Student: The target is an sce7726 family protein from Vibrio parahaemolyticus, with this sequence: MKEYRNEYVYKNAIAEKIVKGRHKMANVAYFTEFRVRKTIADCVVVNGCSTAYEIKTEFDTFYRLKHQLESYRQVFEKVNIVVPESKLSKLKREVDDSIGILVLTNRYTFEEVQPSSIHTDSLKHNLVFDCLNKNEIFDI

The starting binder is a nanobody: QVQLVESGGGLVRTGGSLRLSCAASGSIDSHNLMKWYRQAPGLQREWIATILSDGDILYASSVEGRFTGSRENEETVYLYLNNLEPEDTAVYYCEVIELGSNNSYWGQGTQVTVSS

In silico complex, binder last:
């Protein structure tokens, strides 16, 4: 069944394994399809630091990735890409070491291939704050 | 059960080279990631490289071009440290992450000291 892991499977895995499994749920906010101006981020987690997760499934290409990363770097303090293991070598050529890389395993867990760095120099202030007034806070 | 042992650290002069190794013993999932980190005194642990199960490697920009990783097999990886500078002085650690089980193991570290 691993050939049929669509984006919805990845979003649910982030909610279960990263948000609920890795945090004690002390004021964690989780959003999917988070709209900031003209950008829609697949997943965003806010816990003292805003983190975006871009999902590239087994069926996705990296054609738009550079543009997506540029947009995310203007909005979010940390940016991660989430991929299956089969995409890791191709991804290496598309991102620098400031972008986090997570792999979704066949057991639907995440392992960190490289960590994300906090990236504040290009942030446009207030964008995440404005969006938080309009979005749900993830309750535990 | 699983034991990780780093070795190959030591004292070298600026410009010198070392080869670090990380070897796992016991039963380990052949589908794994082996990651290298270092920690200088008073600093946070820094990720420096990840060796994928197929042998491909990602490097931190701080070491790319000077350090080279390699995978001998599912249980053993190397890190070749070239053109060492005093700021490379640190304890070097490996971590293995089994992708099937999500277990991770850490070694106890090996000291690298670079004198001017």

Where does it sit on the target?

Tutor: It covers a helical patch, including Glu85, Leu88, Ser89 and Lys92, a strand running from Glu111 to Gln114, and nearby loops. All three binder CDRs and some framework residues make contact. Numbering is sequential along each chain, with no antibody scheme. Every structure and binding change here is computed rather than measured.

Student: What does Asn102Phe do in the binder's CDR3?

Tutor: It is predicted to be strongly deleterious. Asn102 rests against target Thr109 and hydrogen-bonds to it, whereas the mutant cannot be placed reliably. The phenyl ring may be too bulky for this spot.

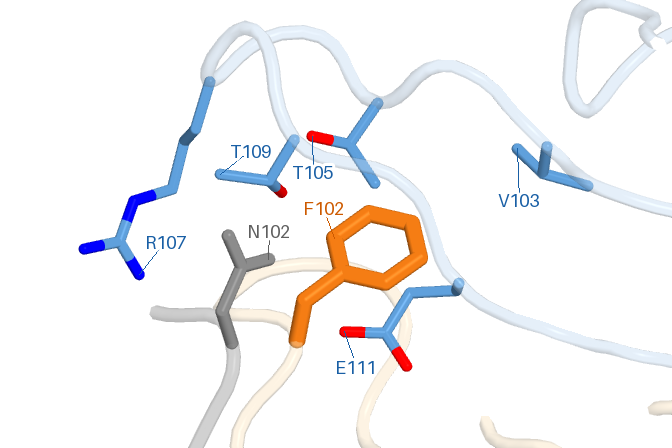
Asn102Phe near target Thr105, Arg107, Thr109 and Glu111, with the old side chain gray, the new one orange and target residues blue. Throughout, dashed lines are the polar contacts of just the one model drawn; a bond that most other predictions lack is treated as absent in the text.

Student: What about Thr50Tyr/Leu58Asp in CDR2?

Tutor: That pair is predicted to impair binding severely. Thr50 touches target Val113 and hydrogen-bonds to its backbone, while Leu58 lies against target Lys92. No dependable pose emerges. Tyrosine could crowd the strand and aspartate removes a nonpolar surface, but their effects cannot be separated.

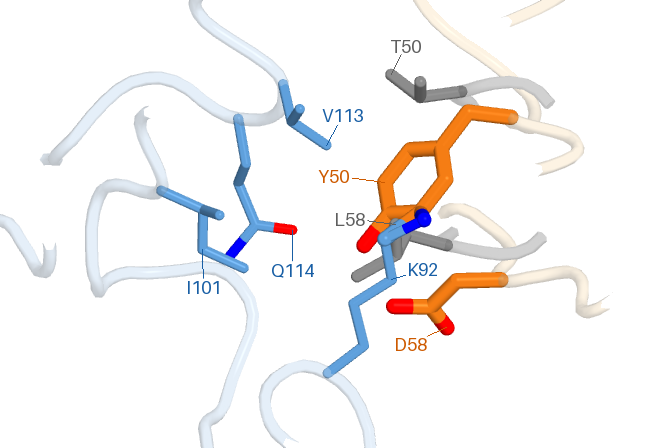
Thr50Tyr/Leu58Asp with target Lys92, Ile101, Val113 and Gln114.

Student: And His31Lys/Leu58Thr?

Tutor: This mutant is predicted to be deleterious. His31 in CDR1 only grazes target Glu85, and with the new pose uncertain, there is no evidence that lysine pairs with it. The smaller, polar threonine may cover target Lys92 less well than leucine, though either change could be responsible.

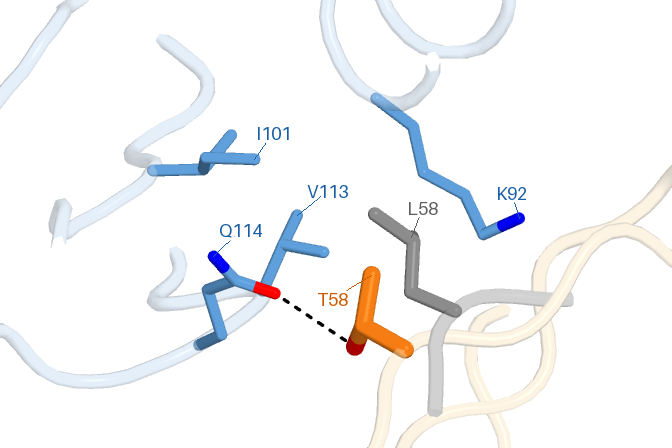
Leu58Thr beside target Lys92, Ile101 and Val113.

Student: How does Leu33Pro/Gly100Lys fare?

Tutor: Binding is predicted to be greatly impaired. Leu33 in CDR1 brushes target Glu112 and Val113, and the backbone of Gly100 in CDR3 hydrogen-bonds to target Arg107. The mutant's contacts are unresolved. Adding proline or removing glycine could each restrict a loop's shape.

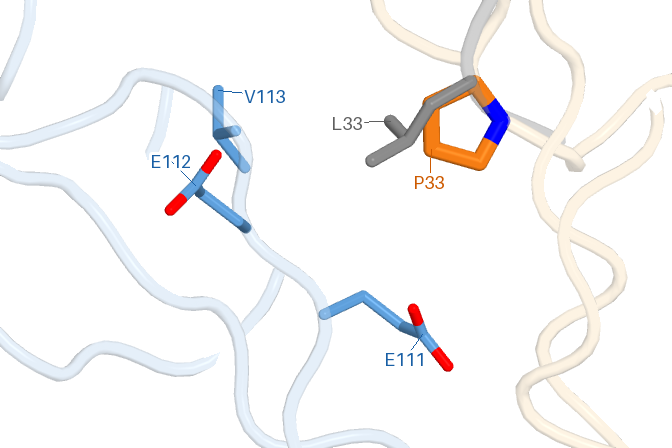
Leu33Pro laid onto the earlier design's pose, near target Glu111, Glu112 and Val113.

Student: What about Leu33Pro alone?

Tutor: It too is predicted to be strongly deleterious, again without a reliable pose, so proline is enough to do the damage. Since leucine's contacts are light, the likelier cause is the backbone: proline lacks an amide hydrogen and may distort the end of CDR1.

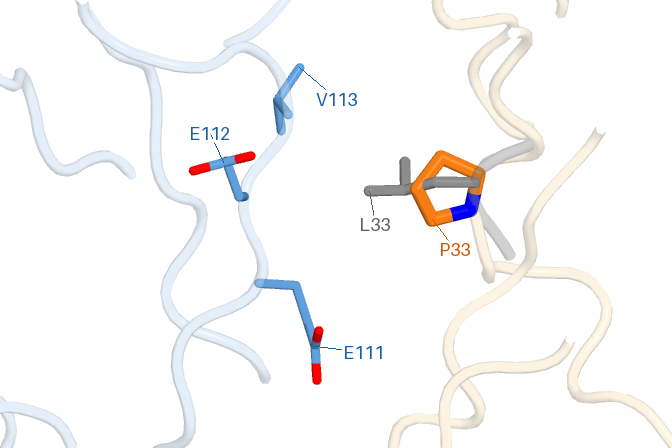
Leu33Pro alone, overlaid on the earlier pose beside target Glu112 and Val113.

Student: What happens with Leu99Trp in CDR3?

Tutor: It is predicted to impair binding. Leu99 nestles against target Glu111, and the tryptophan version has no trustworthy placement. Both side chains are hydrophobic, which suggests a problem of size or shape.

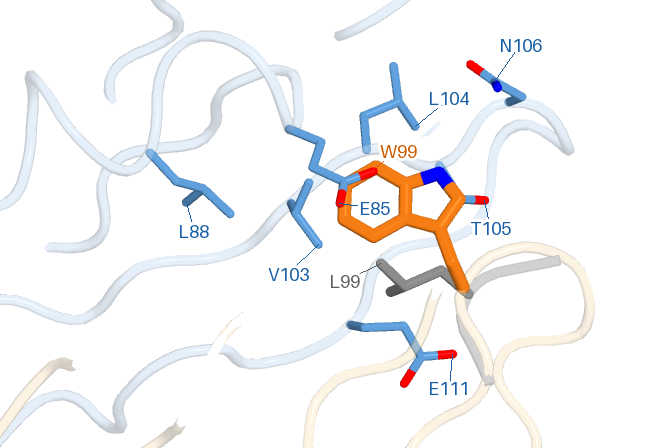
Leu99Trp overlaid on the earlier pose, among target Glu85, Val103, Thr105 and Glu111.

Student: And Tyr59His/Leu99Arg?

Tutor: Together they are predicted to be highly deleterious. Tyr59 in CDR2 only skims target Asp97, while Leu99 supplies that contact with target Glu111. Arginine might seem suited to a glutamate, but no convincing complex forms. Leucine's compact fit may matter more than charge, although the histidine could also contribute.

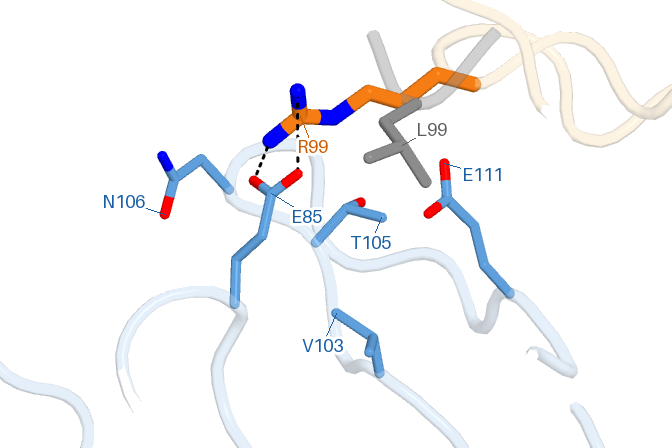
Leu99Arg with target Glu85, Thr105 and Glu111.

Student: What does Asp56Glu/Leu58Pro do?

Tutor: The pair is predicted to be deleterious. Both original CDR2 residues lean on target Lys92, and Asp56 also forms a salt bridge with it and a hydrogen bond to target Ser89. The new contacts are uncertain. Glutamate keeps the charge but may overreach, and proline may bend the backbone.

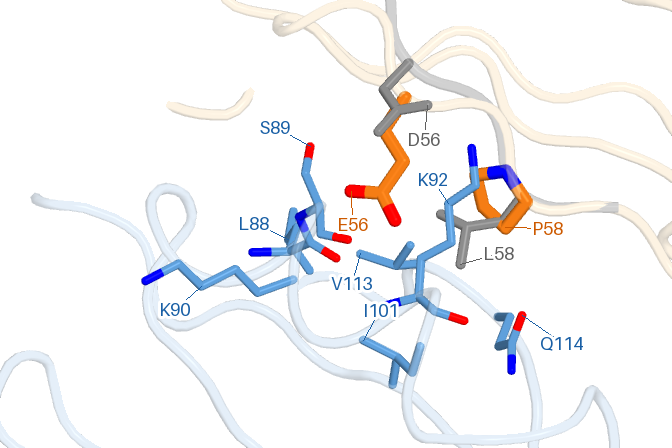
Asp56Glu/Leu58Pro on the earlier pose, near target Ser89, Lys92 and Val113.

Student: How about Thr50Ala/Asn102Phe?

Tutor: This is predicted to impair binding sharply, leaving no clear pose. Alanine lacks the hydroxyl that lets Thr50 bond to the backbone of target Val113. However, phenylalanine near target Thr109 is already very costly alone, so alanine's share is unknown.

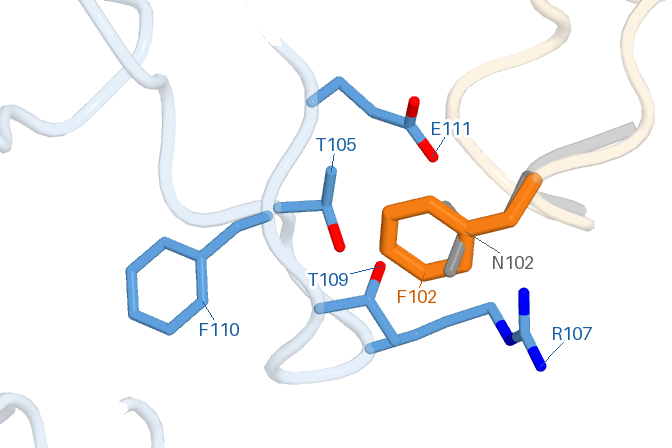
Asn102Phe on the earlier pose, beside target Arg107, Thr109 and Glu111.

Student: And Lys35Asn/Asn102Lys?

Tutor: A strongly deleterious effect is predicted. Lys35 in CDR1 holds target Glu112 through a salt bridge and a hydrogen bond to its backbone. Asparagine is shorter and uncharged, while the new lysine may crowd target Thr109. With two changes and no reliable pose, both explanations are tentative.

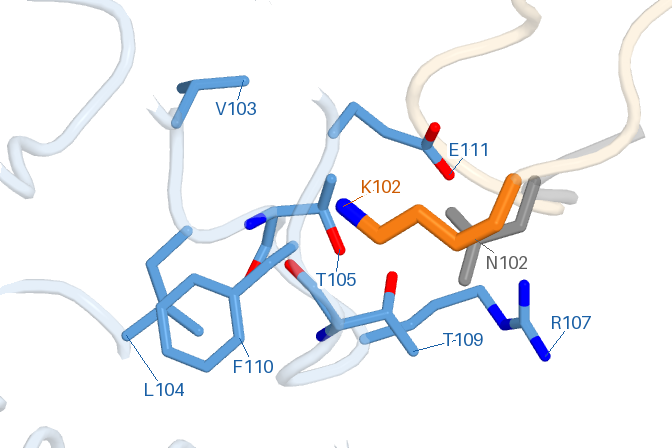
Asn102Lys overlaid on the earlier pose, near target Thr105, Arg107 and Thr109.

Student: What comes of Leu58Phe/Gly100Arg?

Tutor: It is predicted to improve binding and becomes the best design so far. Phe58 keeps leucine's contact with target Lys92 and also reaches Ile101 and Val113. Arg100 loses glycine's backbone hydrogen bond and only grazes target Asn106 and Arg107, while binder Asn102 now leans on Arg107.

The salt bridges from binder Lys35 and Asp56 disappear, and binder Glu64 approaches the like-charged target Asp97. Broader hydrophobic contact from the ring plausibly outweighs these costs, but neither change is tested alone.

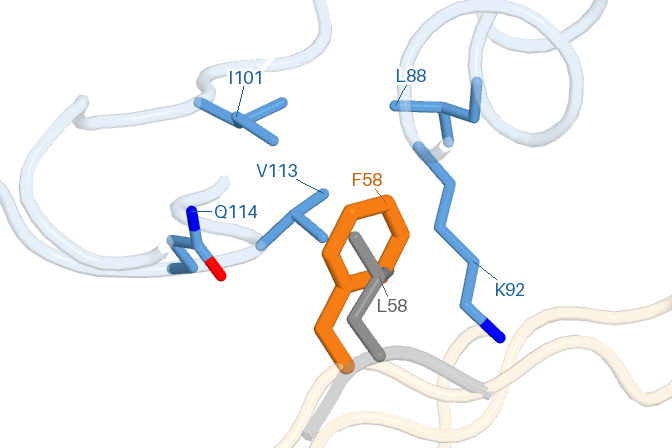
Leu58Phe among target Leu88, Lys92, Ile101 and Val113.

Student: From that design, what does Phe58Asp/Asn102Lys do?

Tutor: It is predicted to be severely deleterious, and its placement is unclear. Aspartate replaces the ring lying on target Lys92, Ile101 and Val113, and a charge probably suits that largely nonpolar surface poorly. Lysine replaces Asn102 beside target Thr109 and Arg107, where bulk or charge repulsion could also hurt.

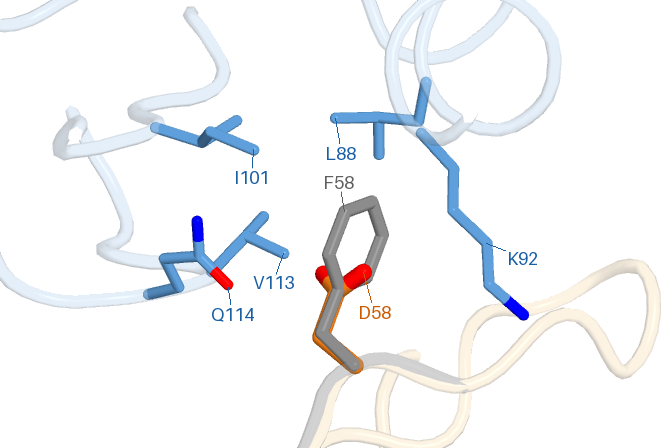
Phe58Asp on the earlier pose, with target Lys92, Ile101 and Val113.

Student: What about Ile57Val/Ser104His?

Tutor: This mutant is predicted to be beneficial, and both changes carry forward. Val57 in CDR2 keeps isoleucine's backbone hydrogen bond to target Lys92. In CDR3, Ser104 has no steady contact, whereas His104 touches target Glu111 and hydrogen-bonds to it. Histidine's longer reach is a plausible explanation, though valine's contribution is not isolated.

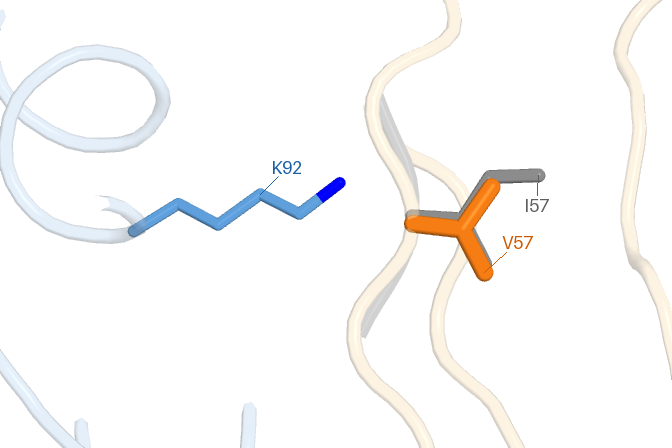
Ile57Val beside target Lys92.

Student: And His31Pro?

Tutor: It is predicted to be neutral, so the best design so far keeps His31. Either residue rests against target Glu85. Binder Leu33 gains contact with target Val113 while binder Ser53 loses its hydrogen bond to Glu85, perhaps an even trade.

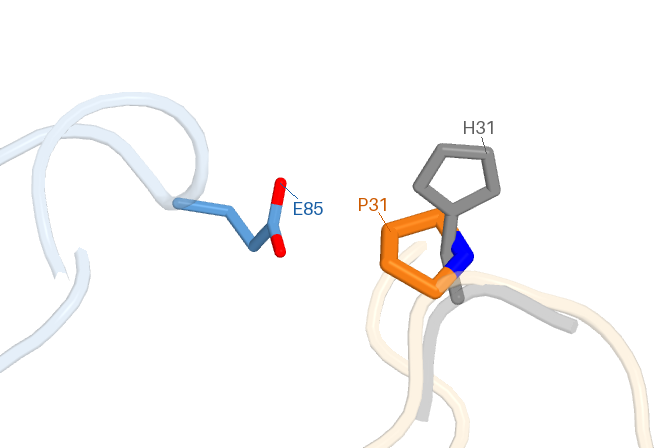
His31Pro beside target Glu85.

Student: What does Asn102Gly do?

Tutor: It is predicted to improve binding and is kept. Glycine gives up asparagine's contacts with target Arg107 and Thr109, including the hydrogen bond, and merely brushes Glu111. Elsewhere, binder Lys35 and Asp56 regain their salt bridges to target Glu112 and Lys92, and binder Leu33 settles against target Val113. Binder Glu64 no longer sits close to target Asp97, though binder Ser53 loses its bond to target Glu85.

A small, flexible residue may let the whole interface seat better, which would also fit the poor predictions for mutants carrying phenylalanine or lysine here.

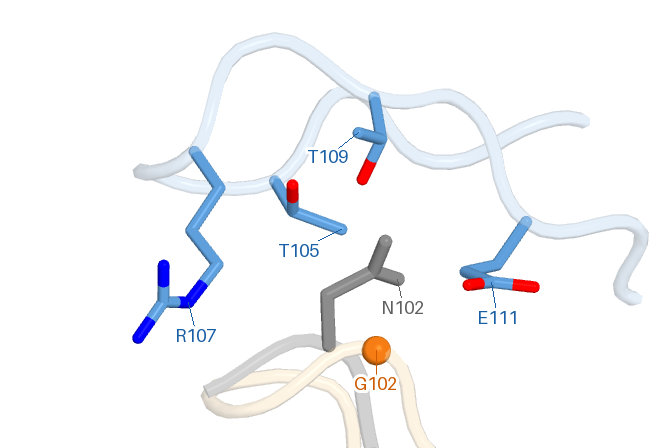
Asn102Gly near target Thr105, Arg107, Thr109 and Glu111.

Student: Which design is best overall?

Tutor: The one carrying Ile57Val/Leu58Phe/Gly100Arg/Asn102Gly/Ser104His, which is predicted to bind far better than the start, with a confidently modelled interface. Its sequence is: QVQLVESGGGLVRTGGSLRLSCAASGSIDSHNLMKWYRQAPGLQREWIATILSDGDVFYASSVEGRFTGSRENEETVYLYLNNLEPEDTAVYYCEVIELRSGNHYWGQGTQVTVSS

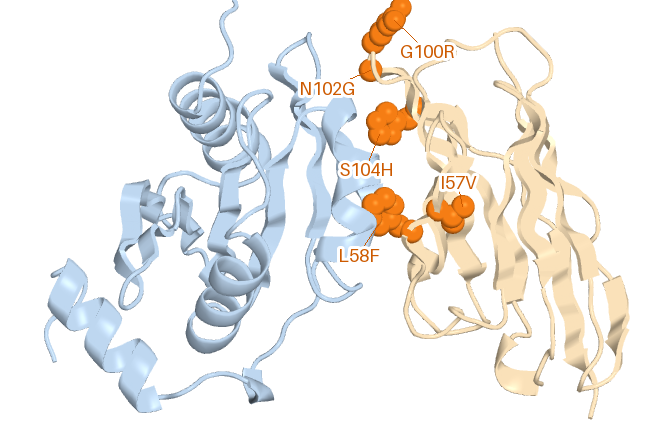
The whole final complex, with the target pale blue, the binder pale orange and side chains that differ from the start as orange spheres.

Student: So what does this target want from a binder?

Tutor: The predictions favor hydrophobic contact supported by well-placed polar groups. An aromatic Phe58 covers target Leu91, Lys92, Ile101 and Val113. Binder Leu33 and Thr50 also meet Val113, with threonine bonding to its backbone, while Leu52 covers target Leu88 and Trp47 lies on target Gln114 and Pro115.

Among the polar contacts, they favor a positive Lys35 for target Glu112 and a negative Asp56 for target Lys92. Binder His31, Asp54 and Ser61 hydrogen-bond to target Glu85, Ser89 and Asp97, respectively. In CDR3, aliphatic Ile97 and Leu99 and a hydrogen-bonding His104 gather around target Glu111, with glycine preferred at 102. Many of these preferences rest on modelled contacts or paired changes alone.

The predictions argue most directly against proline at binder position 33, tryptophan at 99 and phenylalanine at 102. Less certainly, they disfavor aspartate, threonine or proline at 58, arginine at 99, lysine at 102, and replacing Lys35 or Thr50.